A tyrosine near the C terminus of the target, a ChrR-like cupin domain-containing protein from Agaricomycotina, lay against three side chains of the starting binder, a 117-residue nanobody. All structures and outcomes below were computed, not measured by experiment.

Target sequence: MPKPQTEFQDSAAIPAAYITPADPASTGHTTIRVLSRDPETGDQTAILHHPPGAEWGEAGGVTHVYYEECVILKGRIYDKSLGKWFGPGNFCCRNPGMVHGPYMSDEKEGCEEIAYIRYPPKA

Starting nanobody: QVQLQESGGGLVQAGGSLRLSCKASGIIFSSAHMTWYRQAPGKERELVALISKLDLPYTVDSVKGRFTISRDNVQNTVYLEMNNLKPEDTAVYYCNAQLGLGFLQYWGQGTQVTVSS

Computed backbone of the complex, before any changes:
């Protein structure tokens, strides 16, 4: 089943949800706005918001378990394994098995990214 | 409280087979991505295989064709079928669950696999 069709609408009107449970020990109140989702495949387009000064990921990184492409929209992200900041317009493409992170967001602006998440058919 | 319990490890001769299981409780298993890692003595923990919440499997090149990961969402269990085992597969095998796009991770205690020559 394809993603439901929608006309132009403001993504800010879509309710944000916390990506983790409300756990004060978690490094972030990262939120997600799901712009579209294919209910059959689970494929989705979402905006992730990392608040100012957020940190996430484990020492040694996190293993990616789905396909993801993302583009940074606002603020910037520091990739601790690469030792660099990345600002708006930077993108990544992750396949299952890729180790990445950990991260932190800009201390003043945080970071906002759009992610395209895909679950290809079972082989 | 989240618990991941591995089982099925043991001693096996080279060329043999084992099936590891990891039973999960305290999570919505159908929403978790499940992963097997291993750690040999004196080495860093390394990825072996993973399976997404939508049943998309992946195995690393060193075990491709010999190991198969699968999951049973009714029994909240992930499996690792290991065939044609080699001495270099000797390690403690750990089960891992990821939720919240990887923001939450949980680890099992591990099960020992020993492959004799």
């Amino acid at each position: 089943m394809p993603k439901p069709q929608t006309e132009f609408q403001d993504s800010a009107a879509i309710p944000a949800a916390y990506i983790t449970p409300a756990d004060p020990a978690s490094t972030g109140h990262t939120t997600i706005r799901v712009l579209s989702r294919d209910p059959e495949t689970g494929d989705q387009t979402a905006i992730l918001h990392h608040p100012p000064g957020a940190e996430w990921g484990e020492a040694g990184g996190v293993t990616h378990v789905y396909y993801e492409e993302c583009v940074i929209l606002k603020g910037r992200i520091y990739d601790k394994s690469l030792g660099k900041w990345f600002g708006p317009g930077n993108f990544c493409c992750r396949n299952p098995g890729m180790v990445h992170g950990p991260y932190m967001s800009d201390e003043k602006e945080g970071c906002e990214e759009i992610a395209y998440i895909r679950y290809p058919p079972k082989a | 409280q989240v618990q991941l319990q591995e089982s099925g490890g043991g001693l096996v001769q080279a060329g043999g087979s084992l099936r590891l299981s990891c039973k999960a409780s305290g999570i919505i298993f159908s929403s978790a991505h499940m992963t097997w890692y291993r750690q040999a003595p004196g080495k860093e923990r390394e990825l072996v295989a993973l399976i997404s919440k939508l049943d998309l499997p992946y195995t690393v090149d060193s075990v491709k064709g010999r190991f198969t990961i699968s999951r049973d969402n009714v029994q909240n269990t992930v499996y690792l079928e290991m065939n044609n085992l080699k001495p270099e597969d000797t390690a403690v095998y750990y089960c891992n669950a990821q939720l919240g796009l990887g923001f939450l991770q949980y680890w099992g205690q591990g099960t020992q696999v020993t492959v004799s020559s």

Residues are numbered sequentially along each chain, not by an antibody scheme. Every change was made in the binder, on the best design so far, and was carried forward only where stated.

## Trial 1

Gln98Arg/Leu101Phe altered two CDR3 residues. Gln98 had hydrogen-bonded to the backbone of target Thr63, and Leu101 had packed against target Ile19, Tyr66 and Ile117. The variant was predicted to engage the target far less strongly than the starting design. No reliable pose emerged, so it was unclear which larger side chain was poorly accommodated.

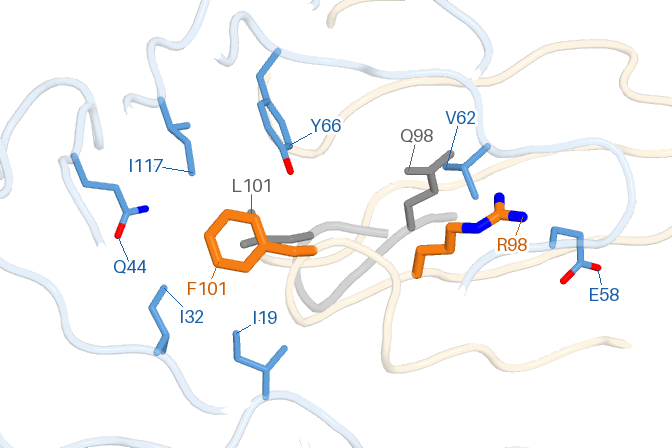
Gln98Arg/Leu101Phe near target Ile19, Val62, Tyr66 and Ile117, with old side chains in gray, new ones in orange and target residues in blue. Each close-up shows one of several predicted models, with close polar atoms joined by dashes; the text follows the consensus of the predictions, so the two can differ.

## Trial 2

Leu54Arg/Leu101Tyr replaced a CDR2 leucine resting on target Tyr119 and the CDR3 leucine beside target Ile19, Tyr66 and Ile117. Predicted binding was about the same as before. Arg54 kept the contact with target Tyr119 and reached Thr41, hydrogen-bonding to its backbone. Tyr101 gained target Ile32 and a hydrogen bond to Gln44 but left Tyr66. The cost of desolvating polar groups may have offset these gains.

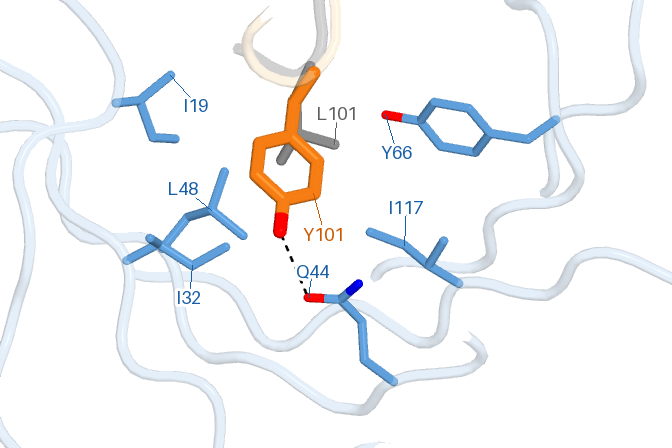
Leu101Tyr among target Ile19, Ile32, Gln44, Tyr66 and Ile117.

## Trial 3

Leu50Tyr/Gln98Tyr put rings in place of CDR2 Leu50, which lay on target Val65, and Gln98, which bonded to the target's Thr63 backbone. Modelled binding dropped sharply, and the placement of the binder was uncertain. Two bulky rings may have crowded this short stretch of the target.

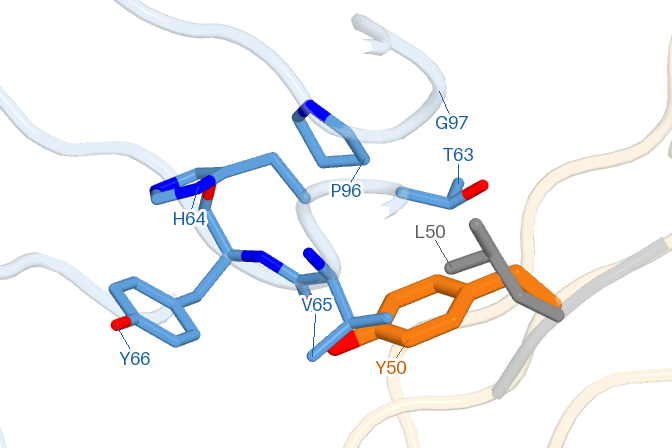
Leu50Tyr, laid onto the earlier design's pose, near target Thr63, Val65 and Pro96.

## Trial 4

His33Phe/Leu54Val changed CDR1 His33, which touched target Val65, Tyr66 and Tyr119, and shortened Leu54, also on target Tyr119. The predicted interaction was undermined, with no dependable pose. Phenylalanine cannot hydrogen-bond as histidine can, and valine reaches less far than leucine; either could have mattered.

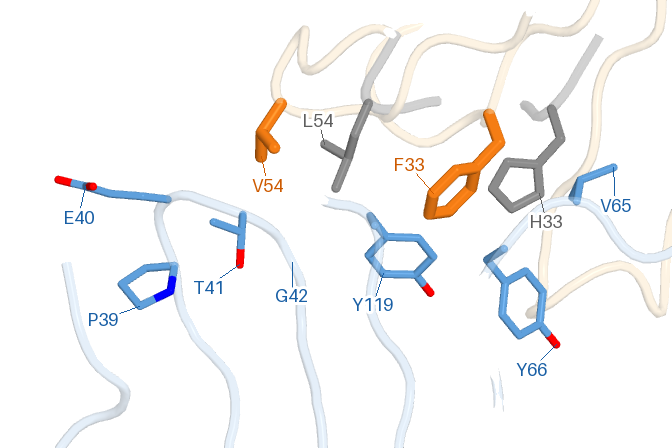
His33Phe/Leu54Val near target Thr41, Val65, Tyr66 and Tyr119.

## Trial 5

Leu54Val/Gln98Ser shortened the side chains that met target Tyr119 and the target's Thr63 backbone. With these changes, contact with the target was expected to weaken greatly. The complex could not be modelled with confidence, but serine was probably too short to reach that backbone.

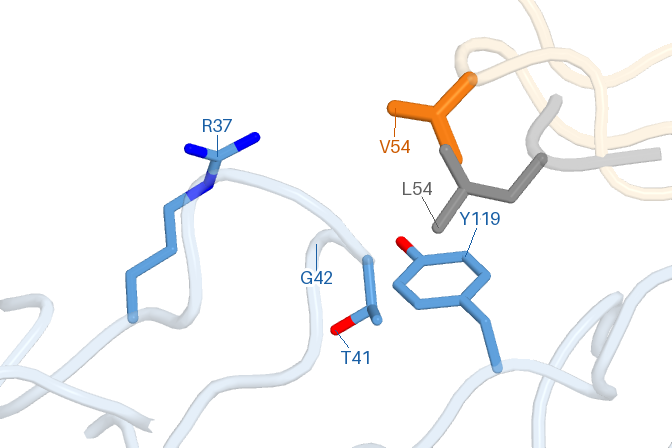
Leu54Val near target Arg37, Thr41 and Tyr119.

## Trial 6

Asp55Tyr/Leu56Phe made two CDR2 residues aromatic. Asp55 had formed a salt bridge with target Lys122, and Leu56 had packed against target Tyr67. In the prediction, the binder probably held the target less firmly. Its position was unresolved, although loss of the charge pair was one plausible cost.

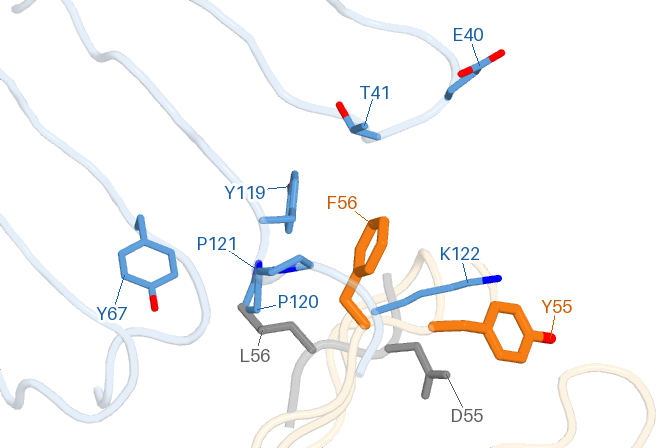
Asp55Tyr/Leu56Phe near target Tyr67, Tyr119 and Lys122.

## Trial 7

His33Asp/Ser52Thr changed the histidine against target Val65, Tyr66 and Tyr119, and a CDR2 serine also on target Tyr119. The variant was predicted to engage the target about as strongly as the best design so far. Thr52 stayed on target Tyr119, whereas Asp33 only grazed the surface.

The binder shifted, bringing its Leu56 to target Thr41, its Gln98 to target Val65 and its Pro57 into a backbone hydrogen bond with target Ala123. Framework Tyr37 lost its hydrogen bond to target Thr63. Gains and losses apparently balanced.

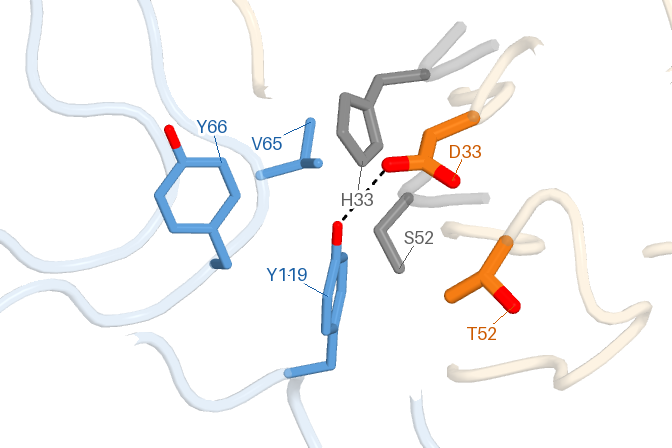
His33Asp/Ser52Thr beside target Val65, Tyr66 and Tyr119.

## Trial 8

Asp55Tyr/Phe103Trp removed the salt bridge to target Lys122 and enlarged CDR3 Phe103, which sat against target Ile19, Thr20, Thr30 and Trp56. Computed binding was inferior to that of the best design so far. Without a trustworthy pose, the lost charge could not be separated from the larger ring as a cause.

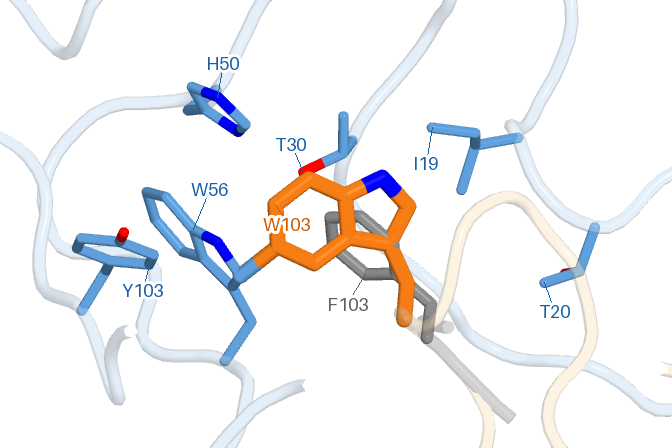
Phe103Trp near target Ile19, Thr30, His50 and Trp56.

## Trial 9

His33Ser/Phe103Trp shrank the residue facing target Val65, Tyr66 and Tyr119 and again enlarged the ring beside target Ile19 and Trp56. Predicted binding dropped, and no clear arrangement was found. Tryptophan had now appeared in two weaker variants, suggesting limited room at 103, although it was never tested alone.

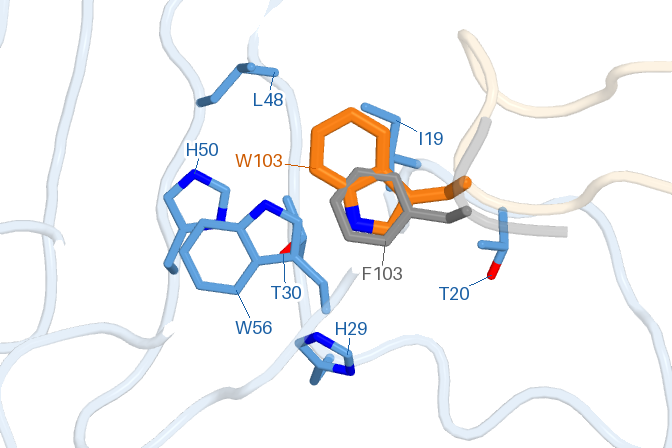
Phe103Trp near target Ile19, Leu48, His50 and Trp56.

## Trial 10

Leu50Glu/Phe103Tyr added a charge where leucine had covered target Val65, and a hydroxyl to the ring against target Ile19 and Trp56. The modelled interaction was severely undermined. The pose was uncertain, but burying a carboxylate against valine would be costly, and the hydroxyl may also have lacked a partner.

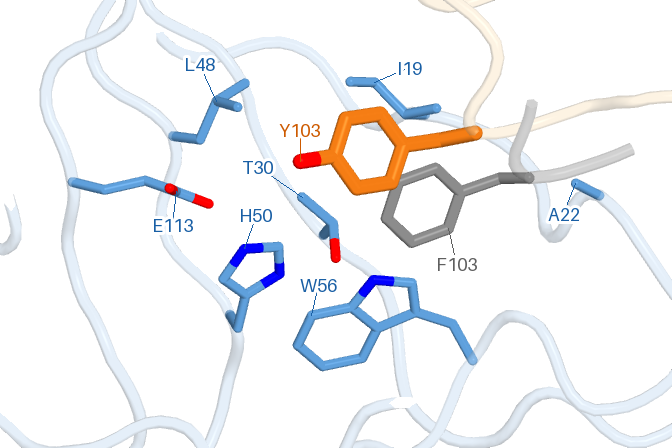
Phe103Tyr near target Ile19, Leu48, His50 and Trp56.

## Trial 11

His33Asp/Gln98Arg introduced opposite charges. His33 had lain against target Val65, Tyr66 and Tyr119, and Gln98 had bonded to the target's Thr63 backbone. Contact with the target was expected to strengthen greatly, and this variant became the best design so far.

Asp33 packed against target Tyr66 and Tyr119 and hydrogen-bonded to both, a role suited to a carboxylate, which readily accepts bonds from tyrosine hydroxyls. Arg98 kept the backbone bond and added packing on target Val65. Binder Tyr37 switched its hydrogen bond to the backbone of target Thr63, Leu47 gained target Val65, Leu50 gained target Pro120, and Leu101 lost target Ile19.

Neither change had brought a gain alongside its earlier partner (trials 1 and 7). They may therefore have cooperated, perhaps by compensating each other's charge within the interface.

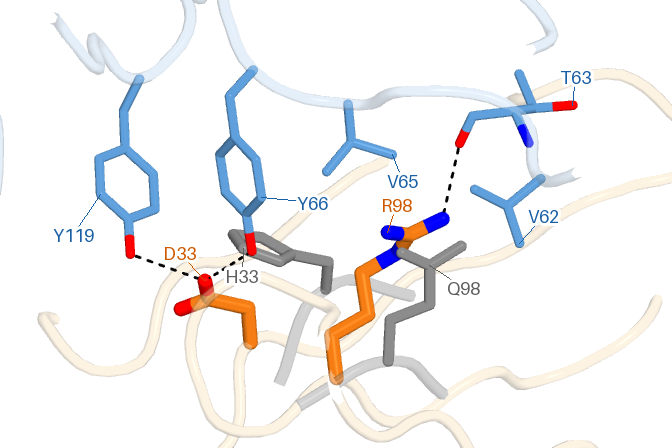
His33Asp/Gln98Arg beside target Thr63, Val65, Tyr66 and Tyr119.

## Trial 12

Leu101Tyr/Tyr106Arg changed the leucine now on target Tyr66 and Ile117, and a CDR3 tyrosine hydrogen-bonded to target Asp23. The binder was predicted to hold the target far less firmly, and no convincing pose resulted. Tyr101 had been tolerated in trial 2, so the cause may have been Arg106, or a poorer fit for Tyr101 in the rearranged interface.

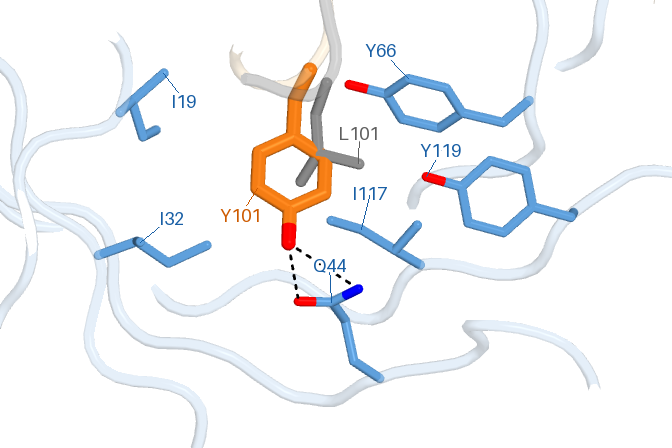
Leu101Tyr near target Gln44, Tyr66, Ile117 and Tyr119.

## Trial 13

Leu101Phe/Gln105Leu replaced the leucine on target Tyr66 and Ile117, and a CDR3 glutamine that by now only brushed target Glu58 and Val62. The variant was predicted to engage the target more strongly than the best design so far, and both changes were carried forward.

Phe101 retained the leucine's contacts and added target Gln44 and Tyr119, while Leu105 packed against target Glu58 and Val62. Fuller nonpolar packing probably explained the gain, although the share of each change was unknown. Phe101 and Arg98 had fared badly together in trial 1, when the binder still carried His33 and Gln105.

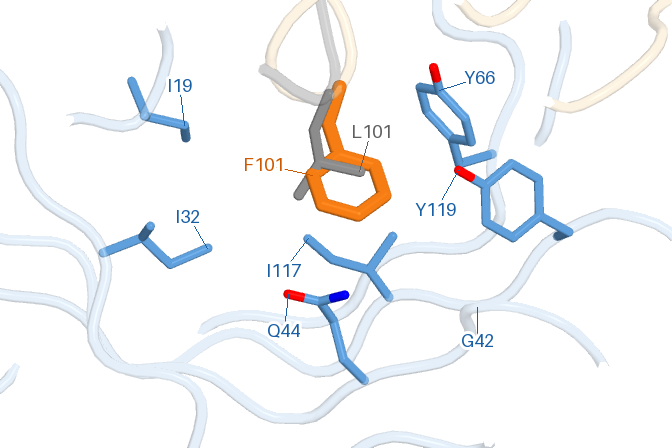
Leu101Phe among target Gln44, Tyr66, Ile117 and Tyr119.

## Trial 14

Leu50Phe/Leu105Arg enlarged the leucine against target Val65 and Pro120 and put a charge at the position on target Glu58 and Val62. Computed binding was far inferior, with no well-defined complex. Arginine might have paired with target Glu58, but any such benefit seemed outweighed by crowding at 50 or lost packing at 105.

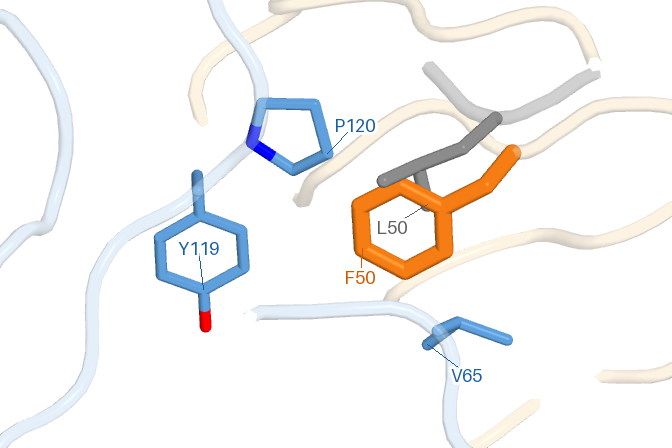
Leu50Phe near target Val65, Tyr119 and Pro120.

## Trial 15

Asp33His/Arg98Gln restored two starting residues. Asp33 had hydrogen-bonded to target Tyr66 and Tyr119, and Arg98 had met target Val65 and the Thr63 backbone. Predicted binding dropped steeply, and the binder could not be placed reliably. Phe101 and Leu105 evidently could not make up for the loss of the charged pair.

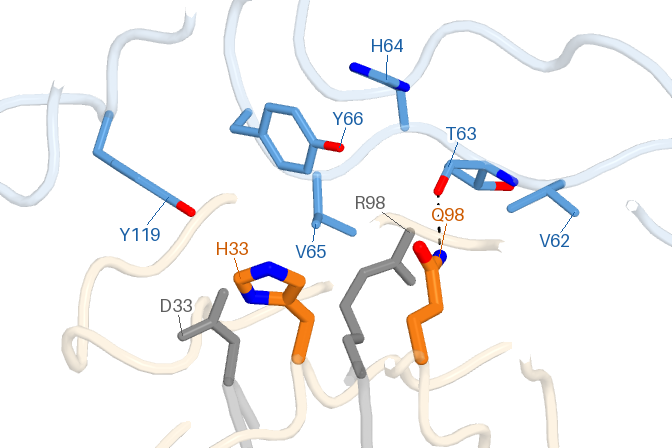
Asp33His/Arg98Gln near target Thr63, Val65, Tyr66 and Tyr119.

## Trial 16

Thr35Gln/Leu50Tyr lengthened a CDR1 threonine that scarcely reached target Val65 and enlarged the leucine on target Val65 and Pro120. The modelled interaction was strongly undermined. No pose was dependable, but the result was consistent with little spare room around that valine.

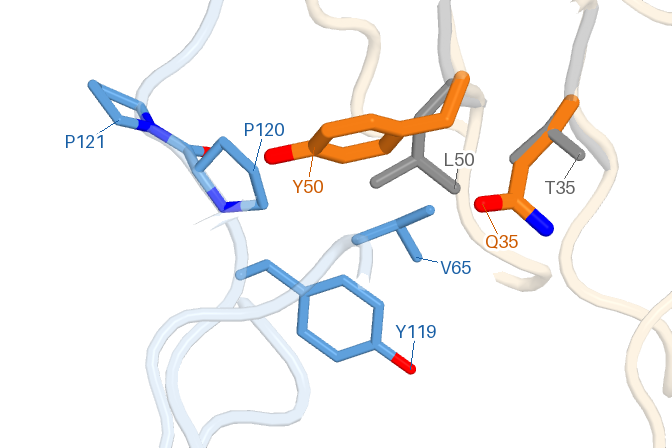
Thr35Gln/Leu50Tyr, laid onto the earlier design's pose, near target Val65, Tyr119 and Pro120.

## Trial 17

Arg98Gln/Phe101Leu reverted the arginine on target Thr63 and Val65 and the phenylalanine among target Gln44, Tyr66, Ile117 and Tyr119. Contact with the target was expected to weaken greatly. The binder shifted, with Gln98 still bonded to the target's Thr63 backbone. Leu101 packed against target Ile19, Tyr66 and Ile117 and made a backbone hydrogen bond to Tyr66.

Although unchanged, Asp33 lost its hydrogen bonds to both target tyrosines and moved onto Val65. It had also lacked those bonds in trial 7 but had made them with Arg98 and Leu101 in trial 11, suggesting that the arginine helped position it.

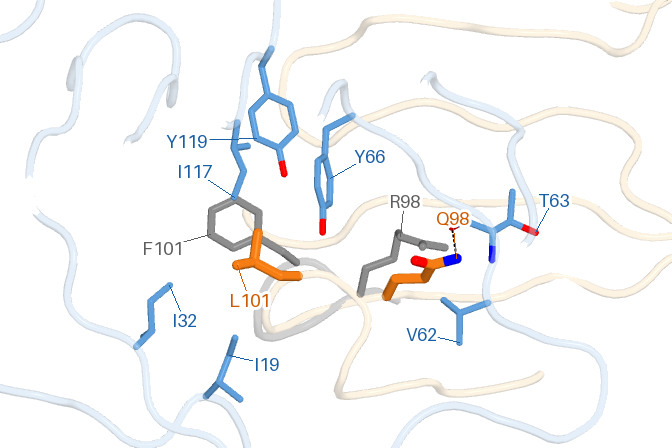
Arg98Gln/Phe101Leu near target Ile19, Thr63, Tyr66 and Ile117.

## Trial 18

Phe101Trp/Leu104Met enlarged the ring among target Gln44, Tyr66, Ile117 and Tyr119 and replaced a CDR3 leucine on target Thr20. In the prediction, the binder held the target far less firmly, without a credible pose. Tryptophan may have exceeded the available space, though an effect of methionine could not be excluded.

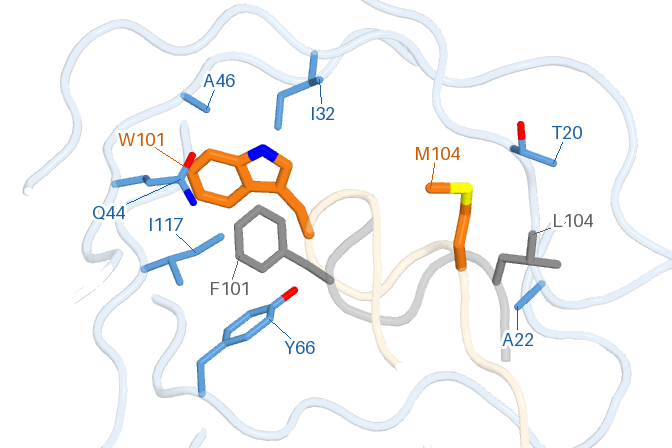
Phe101Trp/Leu104Met near target Thr20, Gln44, Tyr66 and Ile117.

## Trial 19

Arg98Ser/Phe101Gly cut back the side chains spanning target Thr63 and Val65 and contacting target Gln44, Tyr66, Ile117 and Tyr119. The variant was predicted to engage the target far less strongly. Its placement was uncertain, but such small residues could hardly preserve the packing, and glycine may have loosened CDR3.

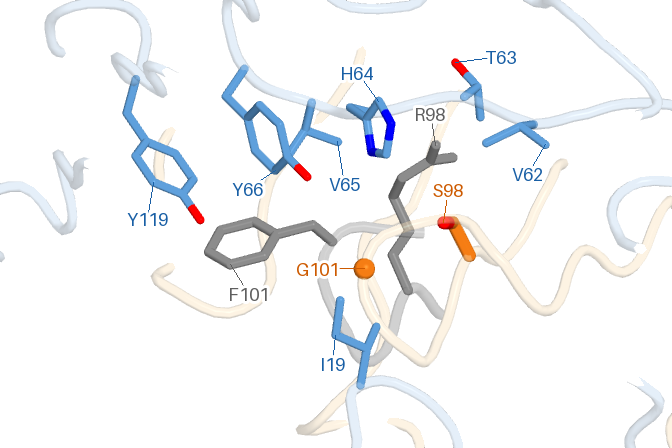
Arg98Ser/Phe101Gly near target Thr63, Val65, Tyr66 and Tyr119.

## Final design

The best design overall came from trial 13 and carried His33Asp/Gln98Arg/Leu101Phe/Gln105Leu. It was predicted to bind far more strongly than the starting nanobody, with a confidently modelled interface.

Final sequence: QVQLQESGGGLVQAGGSLRLSCKASGIIFSSADMTWYRQAPGKERELVALISKLDLPYTVDSVKGRFTISRDNVQNTVYLEMNNLKPEDTAVYYCNARLGFGFLLYWGQGTQVTVSS

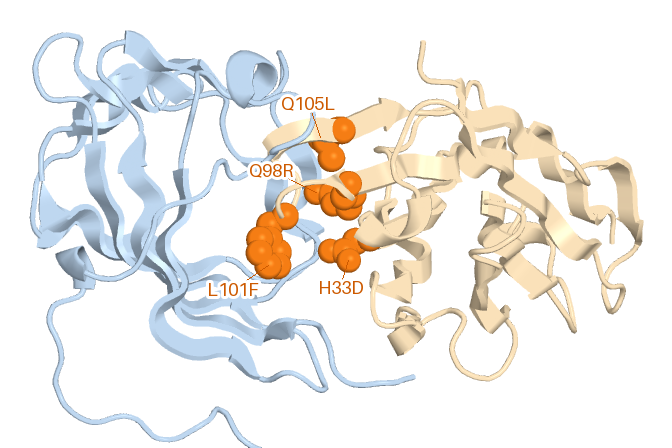
The final complex, with the target in pale blue, the binder in pale orange and side chains that differ from the start as orange spheres.

The predictions favored a binder centered on target Thr63, Val65, Tyr66 and Tyr119. They favored aspartate at binder position 33, hydrogen-bonded to both tyrosines, together with arginine at 98, which reached the Thr63 backbone and packed against Val65. With that pair present, phenylalanine at 101 suited the surface formed by target Gln44, Tyr66, Ile117 and Tyr119, and leucine at 105 covered target Glu58 and Val62.

Several original binder residues completed the modelled interface. Tyr37 bonded to target Thr63, Leu47 and Leu50 covered target Val65, and Phe103 lay among target Ile19, Thr27, Leu48, His50 and Trp56. CDR2 followed the target's C-terminal stretch from Tyr119 to Ala123.

The predictions disfavored aromatic or acidic residues at binder position 50, tryptophan at 101 or 103, tyrosine at 103, serine or tyrosine at 98, and keeping only one of Asp33 and Arg98. Because every trial combined two changes, these preferences were inferred from pairs. Overall, the predictions favored a matched aspartate and arginine surrounded by leucine and phenylalanine packing, without further bulk.